Interviewer: What surface does this minibinder cover on its target, a cytoplasmic protein from Actinomycetes?

The target sequence is MSAAGDRLQDTARRAALALPDVSHGYPFTPGLDVYKVAGKVFLIVTEDPDEQIITVKCEPEHARAQERGHASITPGRYLDKRHWISLGPGPGITERLVTDAVEDSYDLVAGQLPRRDRPSVR

The starting binder is SEEREKIRAALAKAKDLDDELIVMSEILEKTDPENRHRIFRLLLEFIDDIELQELFIEYYNELRKR

Modelled complex:
């Protein structure tokens, strides 16, 4: 594990917990901290000390741009590789980029819910 | 088998297709590389949904490149 990986994951968690109606926990295994809005995954924090990553939903065109622009951004380890990316620590992986990625993922996932299931206020 | 029972228990925690894909993918991530193809084929037996099957095969093909 690394200090940069810790900072990446701490940033992602703080960004997620600042958003409305977020729940999280380890529903499947102790090493995957899964963040949900209205029961739908928008962030996975992988607590593997040998590979500290987060996984978020991302518009396909933006996802490919991010993958091209950053060596540590790859097609999502989990879920649909067109719509999900994984971020590891690396050059250009700033707190701003991580926070934006989490918030954008939340907006995508929440925006796809039926209106009655959406968080009531932002 | 013990492996099948473990897989059933893990999948019982899943509430939707996203959850199922996360569970099966993490099982392969934790599987030693030399056993991954065998476990992949075993996990396929638990999939009835064609869309989930396609996504899981895509995941496995990417895993093999690493």
């Amino acid at each position: 594990m690394s200090a940069a990986g810790d900072r990446l994951q701490d940033t992602a968690r703080r960004a997620a917990l600042a958003l409305p109606d977020v729940s999280h926990g380890y529903p499947f295994t102790p090493g995957l901290d899964v963040y949900k809005v209205a029961g739908k995954v928008f962030l996975i924090v992988t607590e593997d000390p040998d590979e500290q990553i987060i996984t978020v939903k991302c518009e396909p065109e933006h996802a490919r741009a991010q993958e091209r622009g950053h060596a540590s951004i790859t097609p999502g380890r989990y879920l649909d590789k067109r719509h999900w990316i994984s971020l590891g620590p690396g050059p250009g992986i700033t707190e701003r980029l991580v926070t934006d990625a989490v918030e954008d993922s939340y907006d995508l996932v929440a925006g796809q819910l039926p209106r009655r299931d959406r968080p009531s206020v932002r | 088998s013990e492996e099948r029972e473990k897989i059933r228990a893990a999948l019982a925690k899943a509430k939707d297709l996203d959850d199922e894909l996360i569970v099966m993918s993490e099982i392969l991530e934790k599987t030693d590389p030399e056993n991954r193809h065998r476990i992949f084929r075993l996990l396929l037996e638990f999939i009835d949904d064609i869309e989930l099957q396609e996504l899981f095969i895509e995941y496995y093909n990417e895993l093999r490149k690493r």

Designer: It covers a patch of strands and loops where the target's Phe28, Val41, Ile44, Tyr78 and Leu79 offer hydrophobic surface, bordered by its positive Lys36, Lys40, Arg77 and Lys81. The binder lays its second helix across this patch, with its fourth alongside. All structures and binding outcomes here are computed predictions, not measurements.

Interviewer: What is your verdict on changing the binder's Ala14 to Gly and Ser25 to Thr: help, hindrance or neither?

Designer: A large predicted hindrance. Originally Ala14 grazes the target's Phe28 and Ser25 rests on its Tyr78, but the variant cannot be placed reliably. Glycine may loosen the loop before the second helix, though either substitution could be responsible.

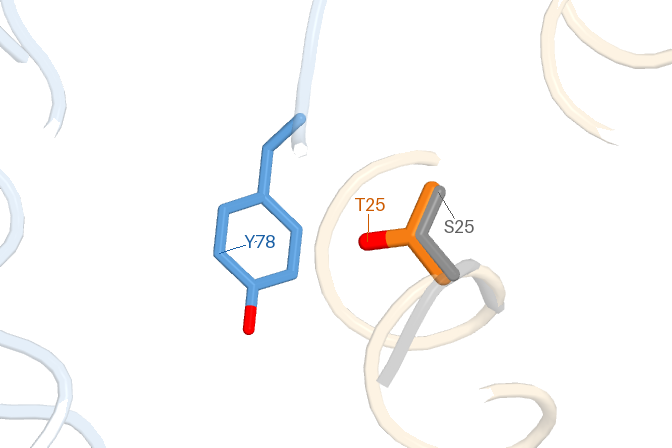
Ser25 to Thr beside target Tyr78, overlaid on the earlier pose, with the old side chain gray, the new orange and the target blue. Each close-up shows one of several predicted models, with close polar atoms joined by dashes; the text goes by what most predictions agree on, which may be fewer bonds.

Interviewer: Can Glu26 to Tyr with Arg66 to Tyr be regarded as beneficial?

Designer: No, it is predicted to be detrimental. Position 26 trades packing on target Leu32 and a hydrogen bond to target Tyr78 for contact with the target's Thr29, while the binder's terminal residue leaves target Arg77. The lost hydrogen bond may contribute.

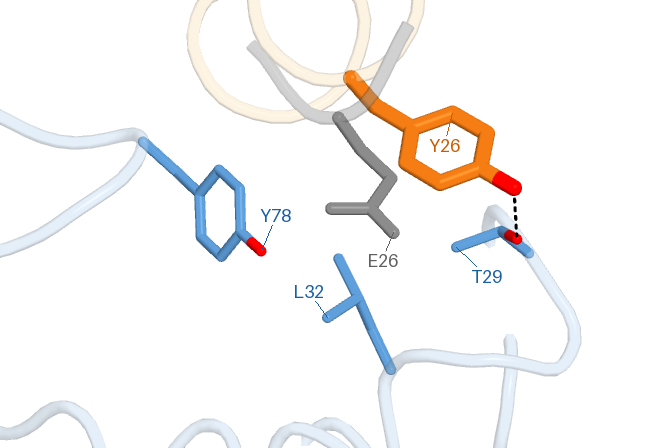
Glu26 to Tyr, with target Thr29, Leu32 and Tyr78.

Interviewer: Does Asp18 to Glu with Asp19 to Ala weaken the interaction?

Designer: Yes, the modelled interaction weakens greatly, leaving no dependable pose. Early in the second helix, Asp18 lies against target Leu79, while Asp19 touches the target's Phe28 and pairs with its Lys36. Alanine cannot make that salt bridge, a plausible cost.

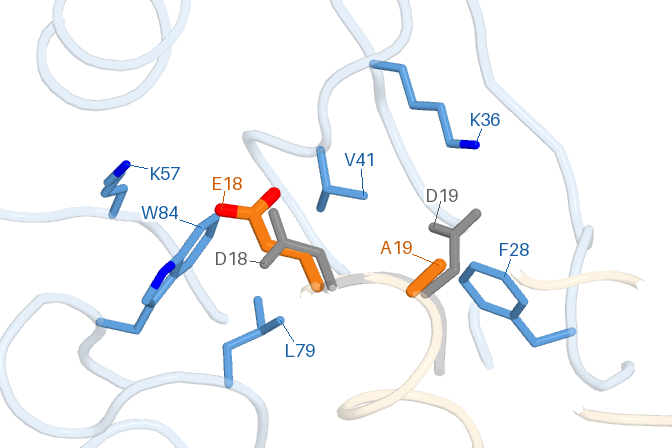
Asp18 to Glu and Asp19 to Ala, near target Phe28, Lys36 and Leu79.

Interviewer: Is Asp19 to Glu with Leu21 to Gln harmful or helpful to the complex?

Designer: Harmful, in the prediction. Glu19 keeps the bridge to target Lys36, and Gln21 touches target Tyr78 as well as Leu79. The binder's Ser25 gains a hydrogen bond to that tyrosine's backbone, but its Glu26 loses one to the same residue. A polar amide may suit target Leu79 less than leucine does.

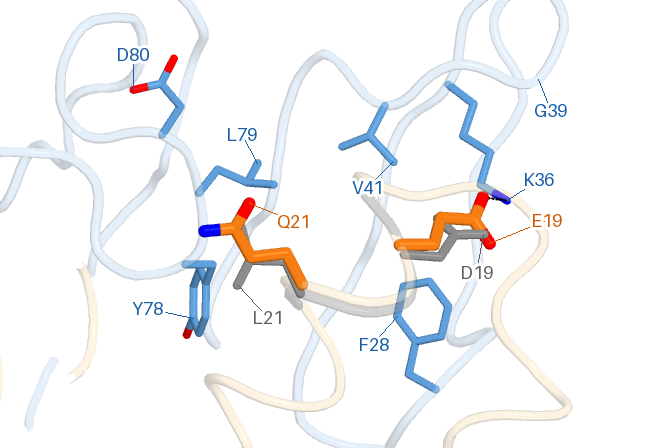
Asp19 to Glu and Leu21 to Gln, near target Lys36, Tyr78 and Leu79.

Interviewer: Comment on whether Asp16 to Gln with Glu62 to His favours or disfavours binding.

Designer: It strongly disfavours predicted binding, and the placement becomes uncertain. The loop residue Asp16 pairs with target Lys40, and Glu62, in the fourth helix, lies against target Lys81. Removing acids beside these lysines probably costs electrostatic attraction.

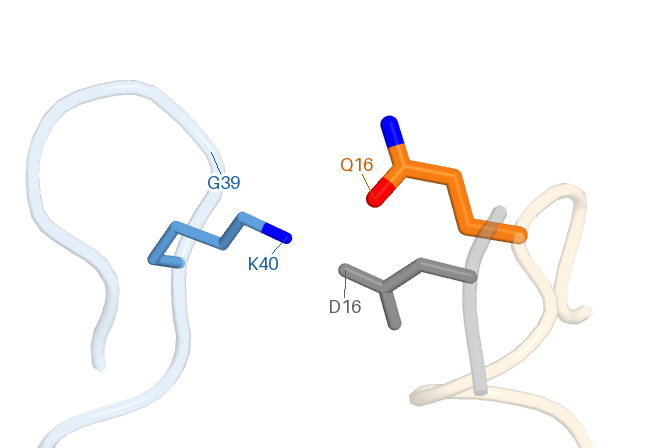
Asp16 to Gln, overlaid on the earlier pose beside target Gly39 and Lys40.

Interviewer: Your verdict on Ser25 to Thr with the binder's Asp48 to Ser?

Designer: A large predicted help, making this the best design so far, and both substitutions carry forward. Thr25 reaches target Arg77 as well as Tyr78, so its extra methyl may improve the fit. The binder's Tyr59 also replaces its Glu58 against target Lys81. Loop position 48 has no lasting target contact before or after, but may share the credit. In hindsight, Gly14 looks the likelier cause of the earlier loss with Thr25.

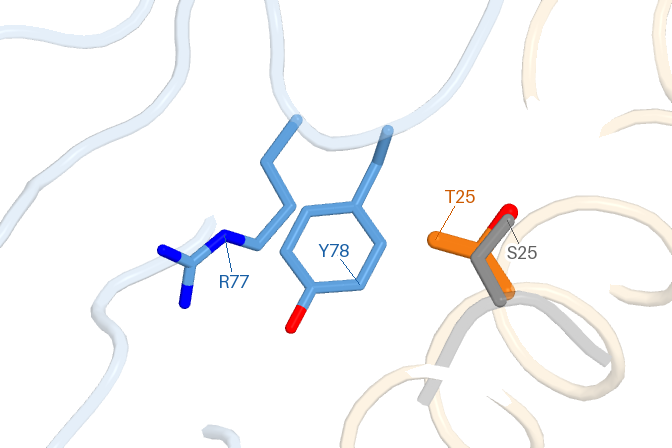
Ser25 to Thr, with target Arg77 and Tyr78.

Interviewer: On this new background, can Asp19 to Glu with Leu21 to Gln be considered beneficial?

Designer: No, it is computed to be highly detrimental. Glu19 retains its contacts, and Gln21 adds a hydrogen bond to the backbone of target Tyr78. However, the binder's Asp18 loses a salt bridge to target Lys40, and its Tyr59 leaves target Lys81. Those losses may outweigh the new bond.

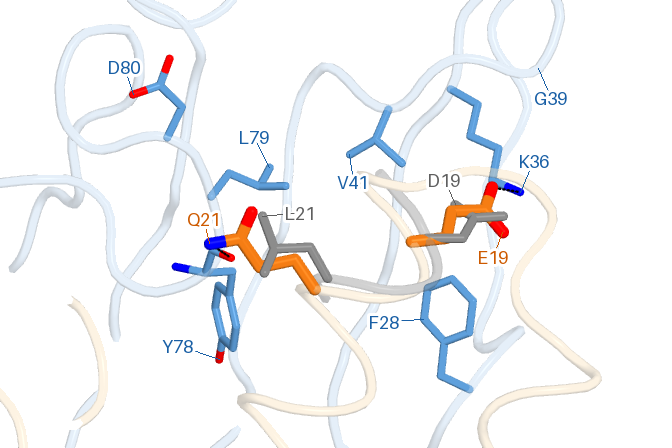
Asp19 to Glu and Leu21 to Gln, among target Phe28, Lys36, Tyr78 and Leu79.

Interviewer: Does Glu29 to Asp with Glu58 to Lys weaken the interaction?

Designer: Yes, predicted binding falls sharply, with no trustworthy pose. Glu29 forms a salt bridge with target Arg77, which the shorter aspartate may struggle to reach. Glu58 sits near the target's Asp80 but pairs with its Arg82, so lysine could swap one repulsion for another.

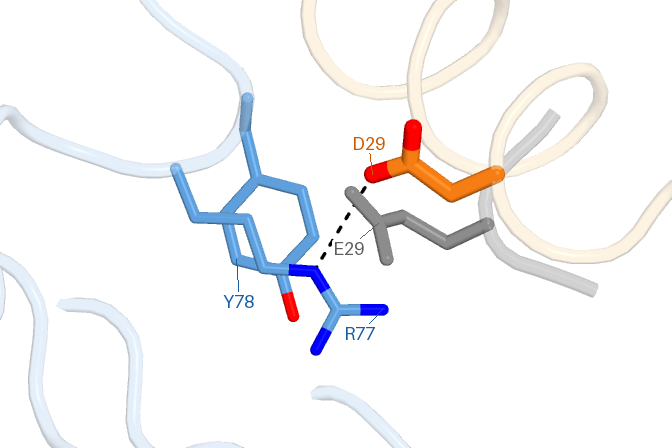
Glu29 to Asp, beside target Arg77 and Tyr78.

Interviewer: Is Asp19 to Tyr with Lys30 to Arg harmful or helpful?

Designer: Very harmful, by prediction, and no clear arrangement emerges. Lys30 only brushes the target's Asp48, and arginine keeps its charge. I suspect Tyr19 more, since it puts a bulky neutral ring where an acid meets target Lys36.

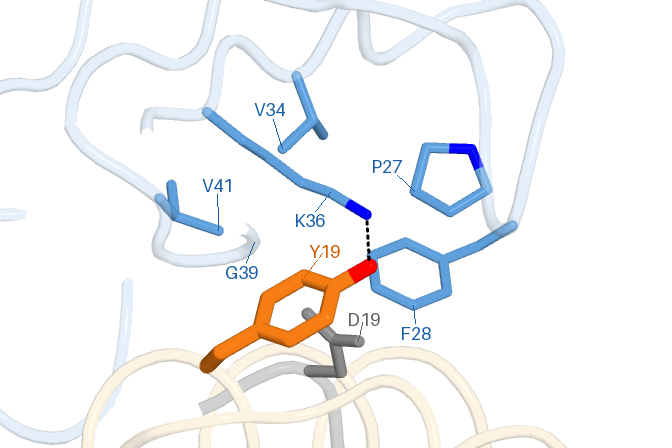
Asp19 to Tyr, near target Phe28, Lys36 and Val41.

Interviewer: Does Leu21 to Gln with Leu42 to Ile favour or disfavour binding?

Designer: It disfavours modelled binding. Gln21 keeps contact with target Leu79 and hydrogen bonds to its backbone, but the binder's Tyr59 and Glu62 both leave target Lys81. Position 42, in the third helix, has no persistent target contact either way, so any effect there is presumably indirect.

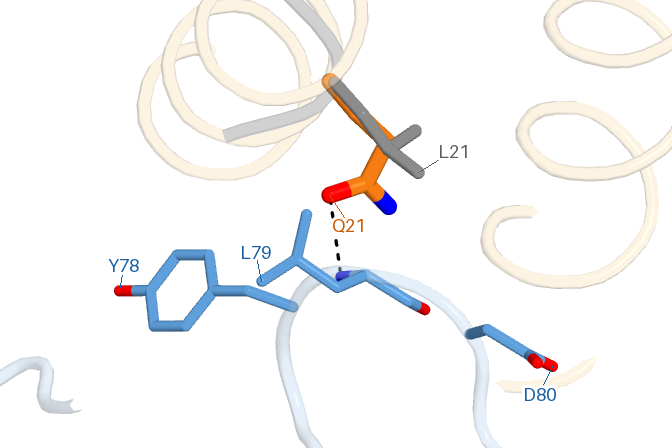
Leu21 to Gln, with target Tyr78, Leu79 and Asp80.

Interviewer: Asp16 to Ser with Ile22 to Lys: a help, a hindrance or neither?

Designer: A major hindrance to predicted binding, and the binder sits differently. Ile22 nestles among the target's Phe28, Val41, Ile44, Tyr78 and Leu79, whereas Lys22 merely skims its Pro27. Burying a charge in that hydrophobic cluster is probably costly. Ser16 also gives up the bridge to target Lys40.

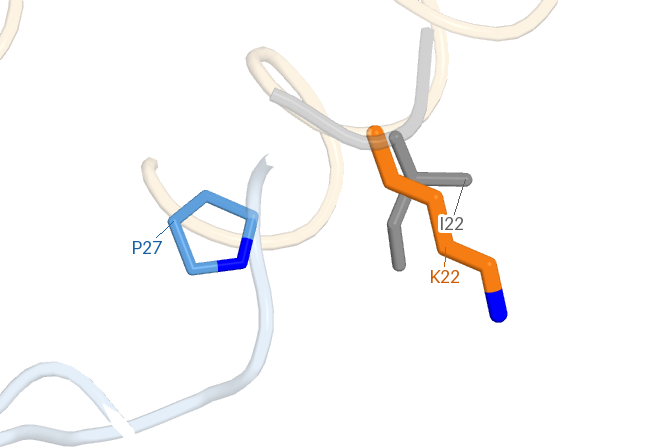
Ile22 to Lys near target Pro27, with the old binder overlaid on the new pose.

Interviewer: Would you call Glu26 to Trp with Glu29 to Gln beneficial?

Designer: No, the predicted effect is detrimental. Trp26 lies against target Thr29, Leu32 and Tyr78 but lacks glutamate's hydrogen bond to the tyrosine. Gln29 replaces the salt bridge to target Arg77 with hydrogen bonds, and the binder's Lys13 loses its bond to the backbone of target Phe28. The new contacts apparently do not compensate.

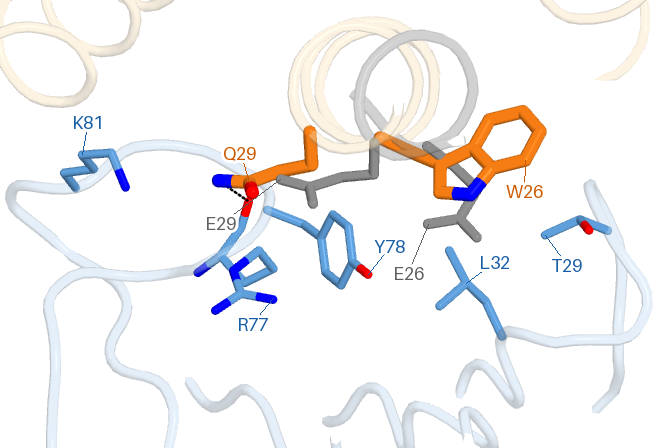
Glu26 to Trp and Glu29 to Gln, near target Thr29, Leu32, Arg77 and Tyr78.

Interviewer: Is the interaction weakened by Asp19 to Glu with Leu55 to Phe?

Designer: Yes, it is predicted to be far weaker, without a settled pose. Glu19 can reach target Lys36 in other variants, so suspicion falls on the fourth helix, where phenylalanine may be too bulky for Leu55's place against target Asp80.

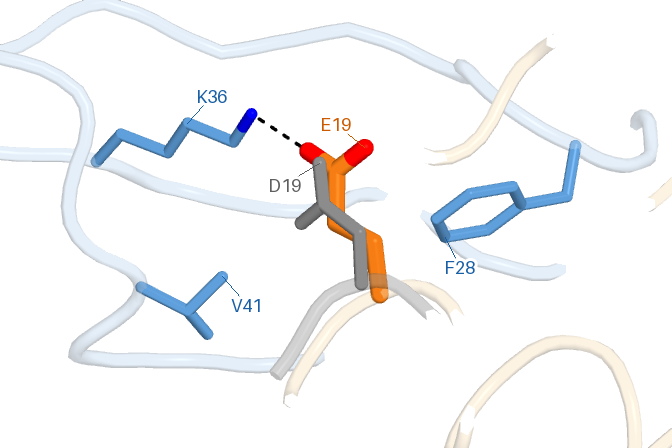
Asp19 to Glu, with target Phe28, Lys36 and Val41.

Interviewer: Is Asp19 to Leu with Glu29 to Ile helpful or harmful?

Designer: Severely harmful to the modelled complex, whose geometry becomes unreliable. These acids sit toward opposite ends of the second helix, pairing with target Lys36 and Arg77. Hydrophobic replacements can make neither salt bridge, which likely explains the loss.

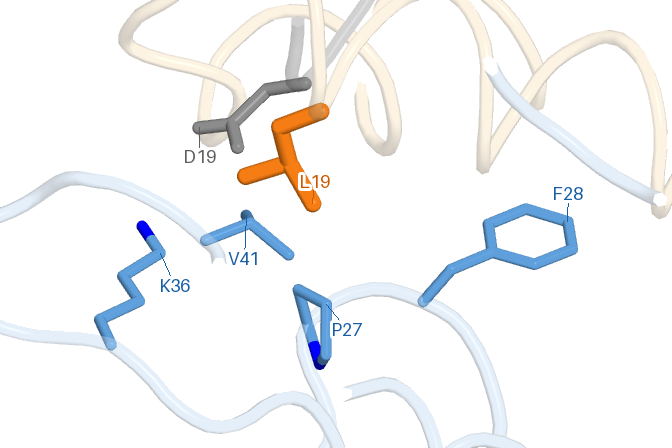
Asp19 to Leu, beside target Pro27, Phe28, Lys36 and Val41.

Interviewer: Comment on whether Asp19 to Glu with Arg38 to Ser favours or disfavours binding.

Designer: It favours predicted binding, and both substitutions join the best design so far. Like aspartate, Glu19 touches target Phe28 and pairs with target Lys36, while position 38 in the third helix has no stable target contact in either form. The contacts do not explain the gain. Shedding a positive charge might suit this basic patch, but neither substitution can be credited alone.

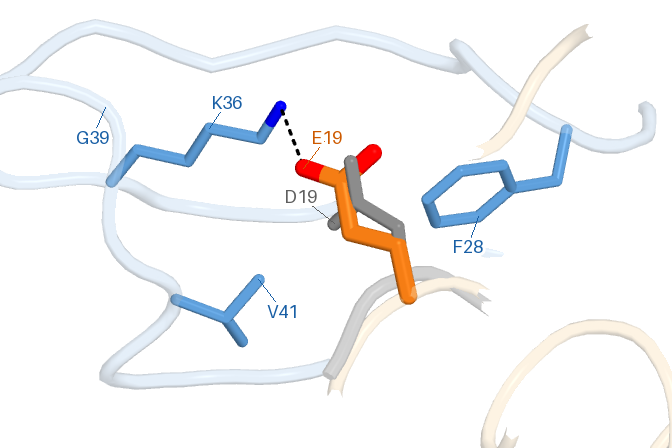
Asp19 to Glu, with target Phe28, Lys36, Gly39 and Val41.

Interviewer: From there, what is your verdict on Lys15 to His with Glu20 to Gly?

Designer: A large hindrance, as computed. Neither position holds a target contact before or after, yet the binder's Thr25 leaves target Arg77 and its Glu26 loses the hydrogen bond to target Tyr78. Glycine may destabilise the second helix, which carries both.

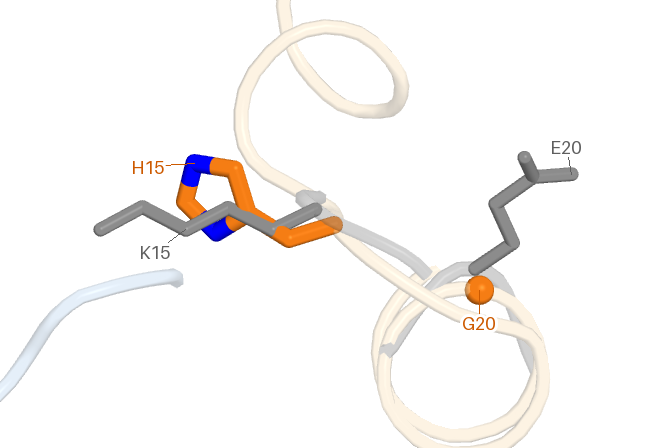
Lys15 to His and Glu20 to Gly, with no target residue near enough to draw.

Interviewer: Can Leu21 to Gln with Glu26 to Leu be regarded as beneficial?

Designer: No, it is expected to be strongly detrimental. Gln21 stays against target Leu79 and bonds to the backbone of target Asp80. Leu26 touches target Tyr78 but cannot hydrogen bond to it, and the binder's Ile22 loses contact with that ring. Each position seems to receive less suitable chemistry.

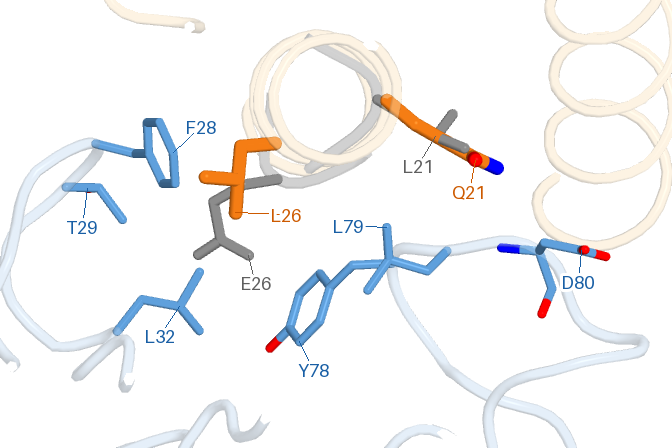
Glu26 to Leu and Leu21 to Gln, near target Leu32, Tyr78, Leu79 and Asp80.

Interviewer: Does Leu21 to Gln with Arg66 to Gln weaken the interaction?

Designer: Yes, greatly in the prediction, which yields no credible placement. Removing Arg66 should ease repulsion from target Arg77, so losing leucine against target Leu79 is the likelier cause. Every variant with Gln21 fares worse, although it never appears alone.

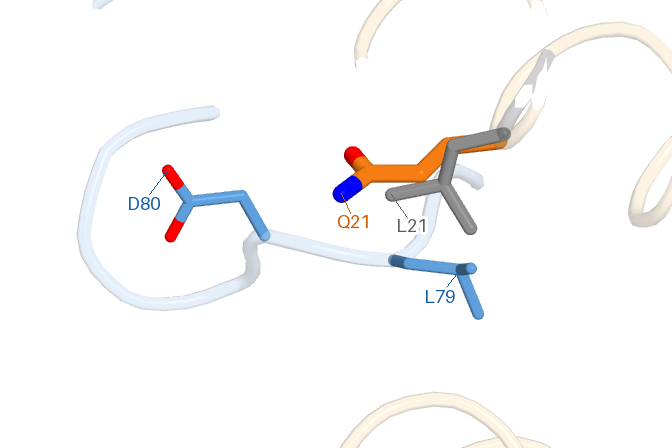
Leu21 to Gln, beside target Leu79 and Asp80.

Interviewer: Which design is best overall?

Designer: The one combining Asp19 to Glu, Ser25 to Thr, Arg38 to Ser and Asp48 to Ser. It is predicted to bind far better than the start, with a confidently modelled interface.

Its sequence is SEEREKIRAALAKAKDLDEELIVMTEILEKTDPENRHSIFRLLLEFISDIELQELFIEYYNELRKR

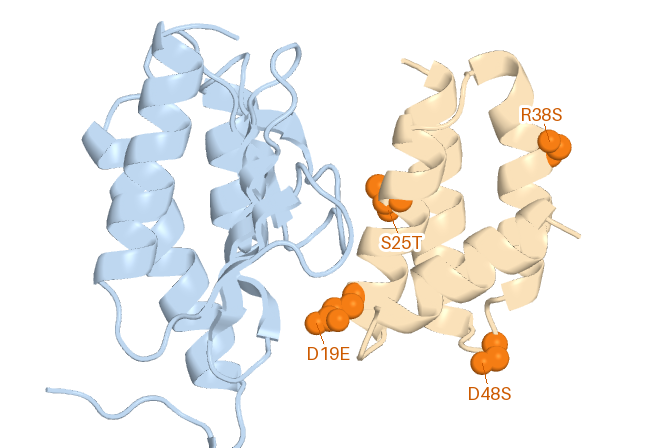
The whole final complex, with the target pale blue, the binder pale orange and the substituted side chains as orange spheres.

Interviewer: So what does this target want from a binder?

Designer: The predictions favour a helix with a hydrophobic centre and acidic edges. The binder's Ile22 fills the central cluster, with its Leu21 on target Leu79 and its Val23 and Lys13 on target Phe28. Threonine at 25 fits against target Arg77 and Tyr78, though its gain comes paired with Ser48.

Around that centre, they favour acids at binder positions 16 and 18 for target Lys40, aspartate or glutamate at 19 for target Lys36, and glutamates at 26 and 29 for target Tyr78 and Arg77. The fourth helix adds Leu55 against target Asp80 and Glu62 against target Lys81.

Because the substitutions come in pairs, the cautions are inferences. The predictions argue against a charge at 22, glutamine at 21, a bulky ring at 55, glycine in or just before the second helix, and exchanging that helix's target-facing acids for neutral side chains, even ones that add contacts.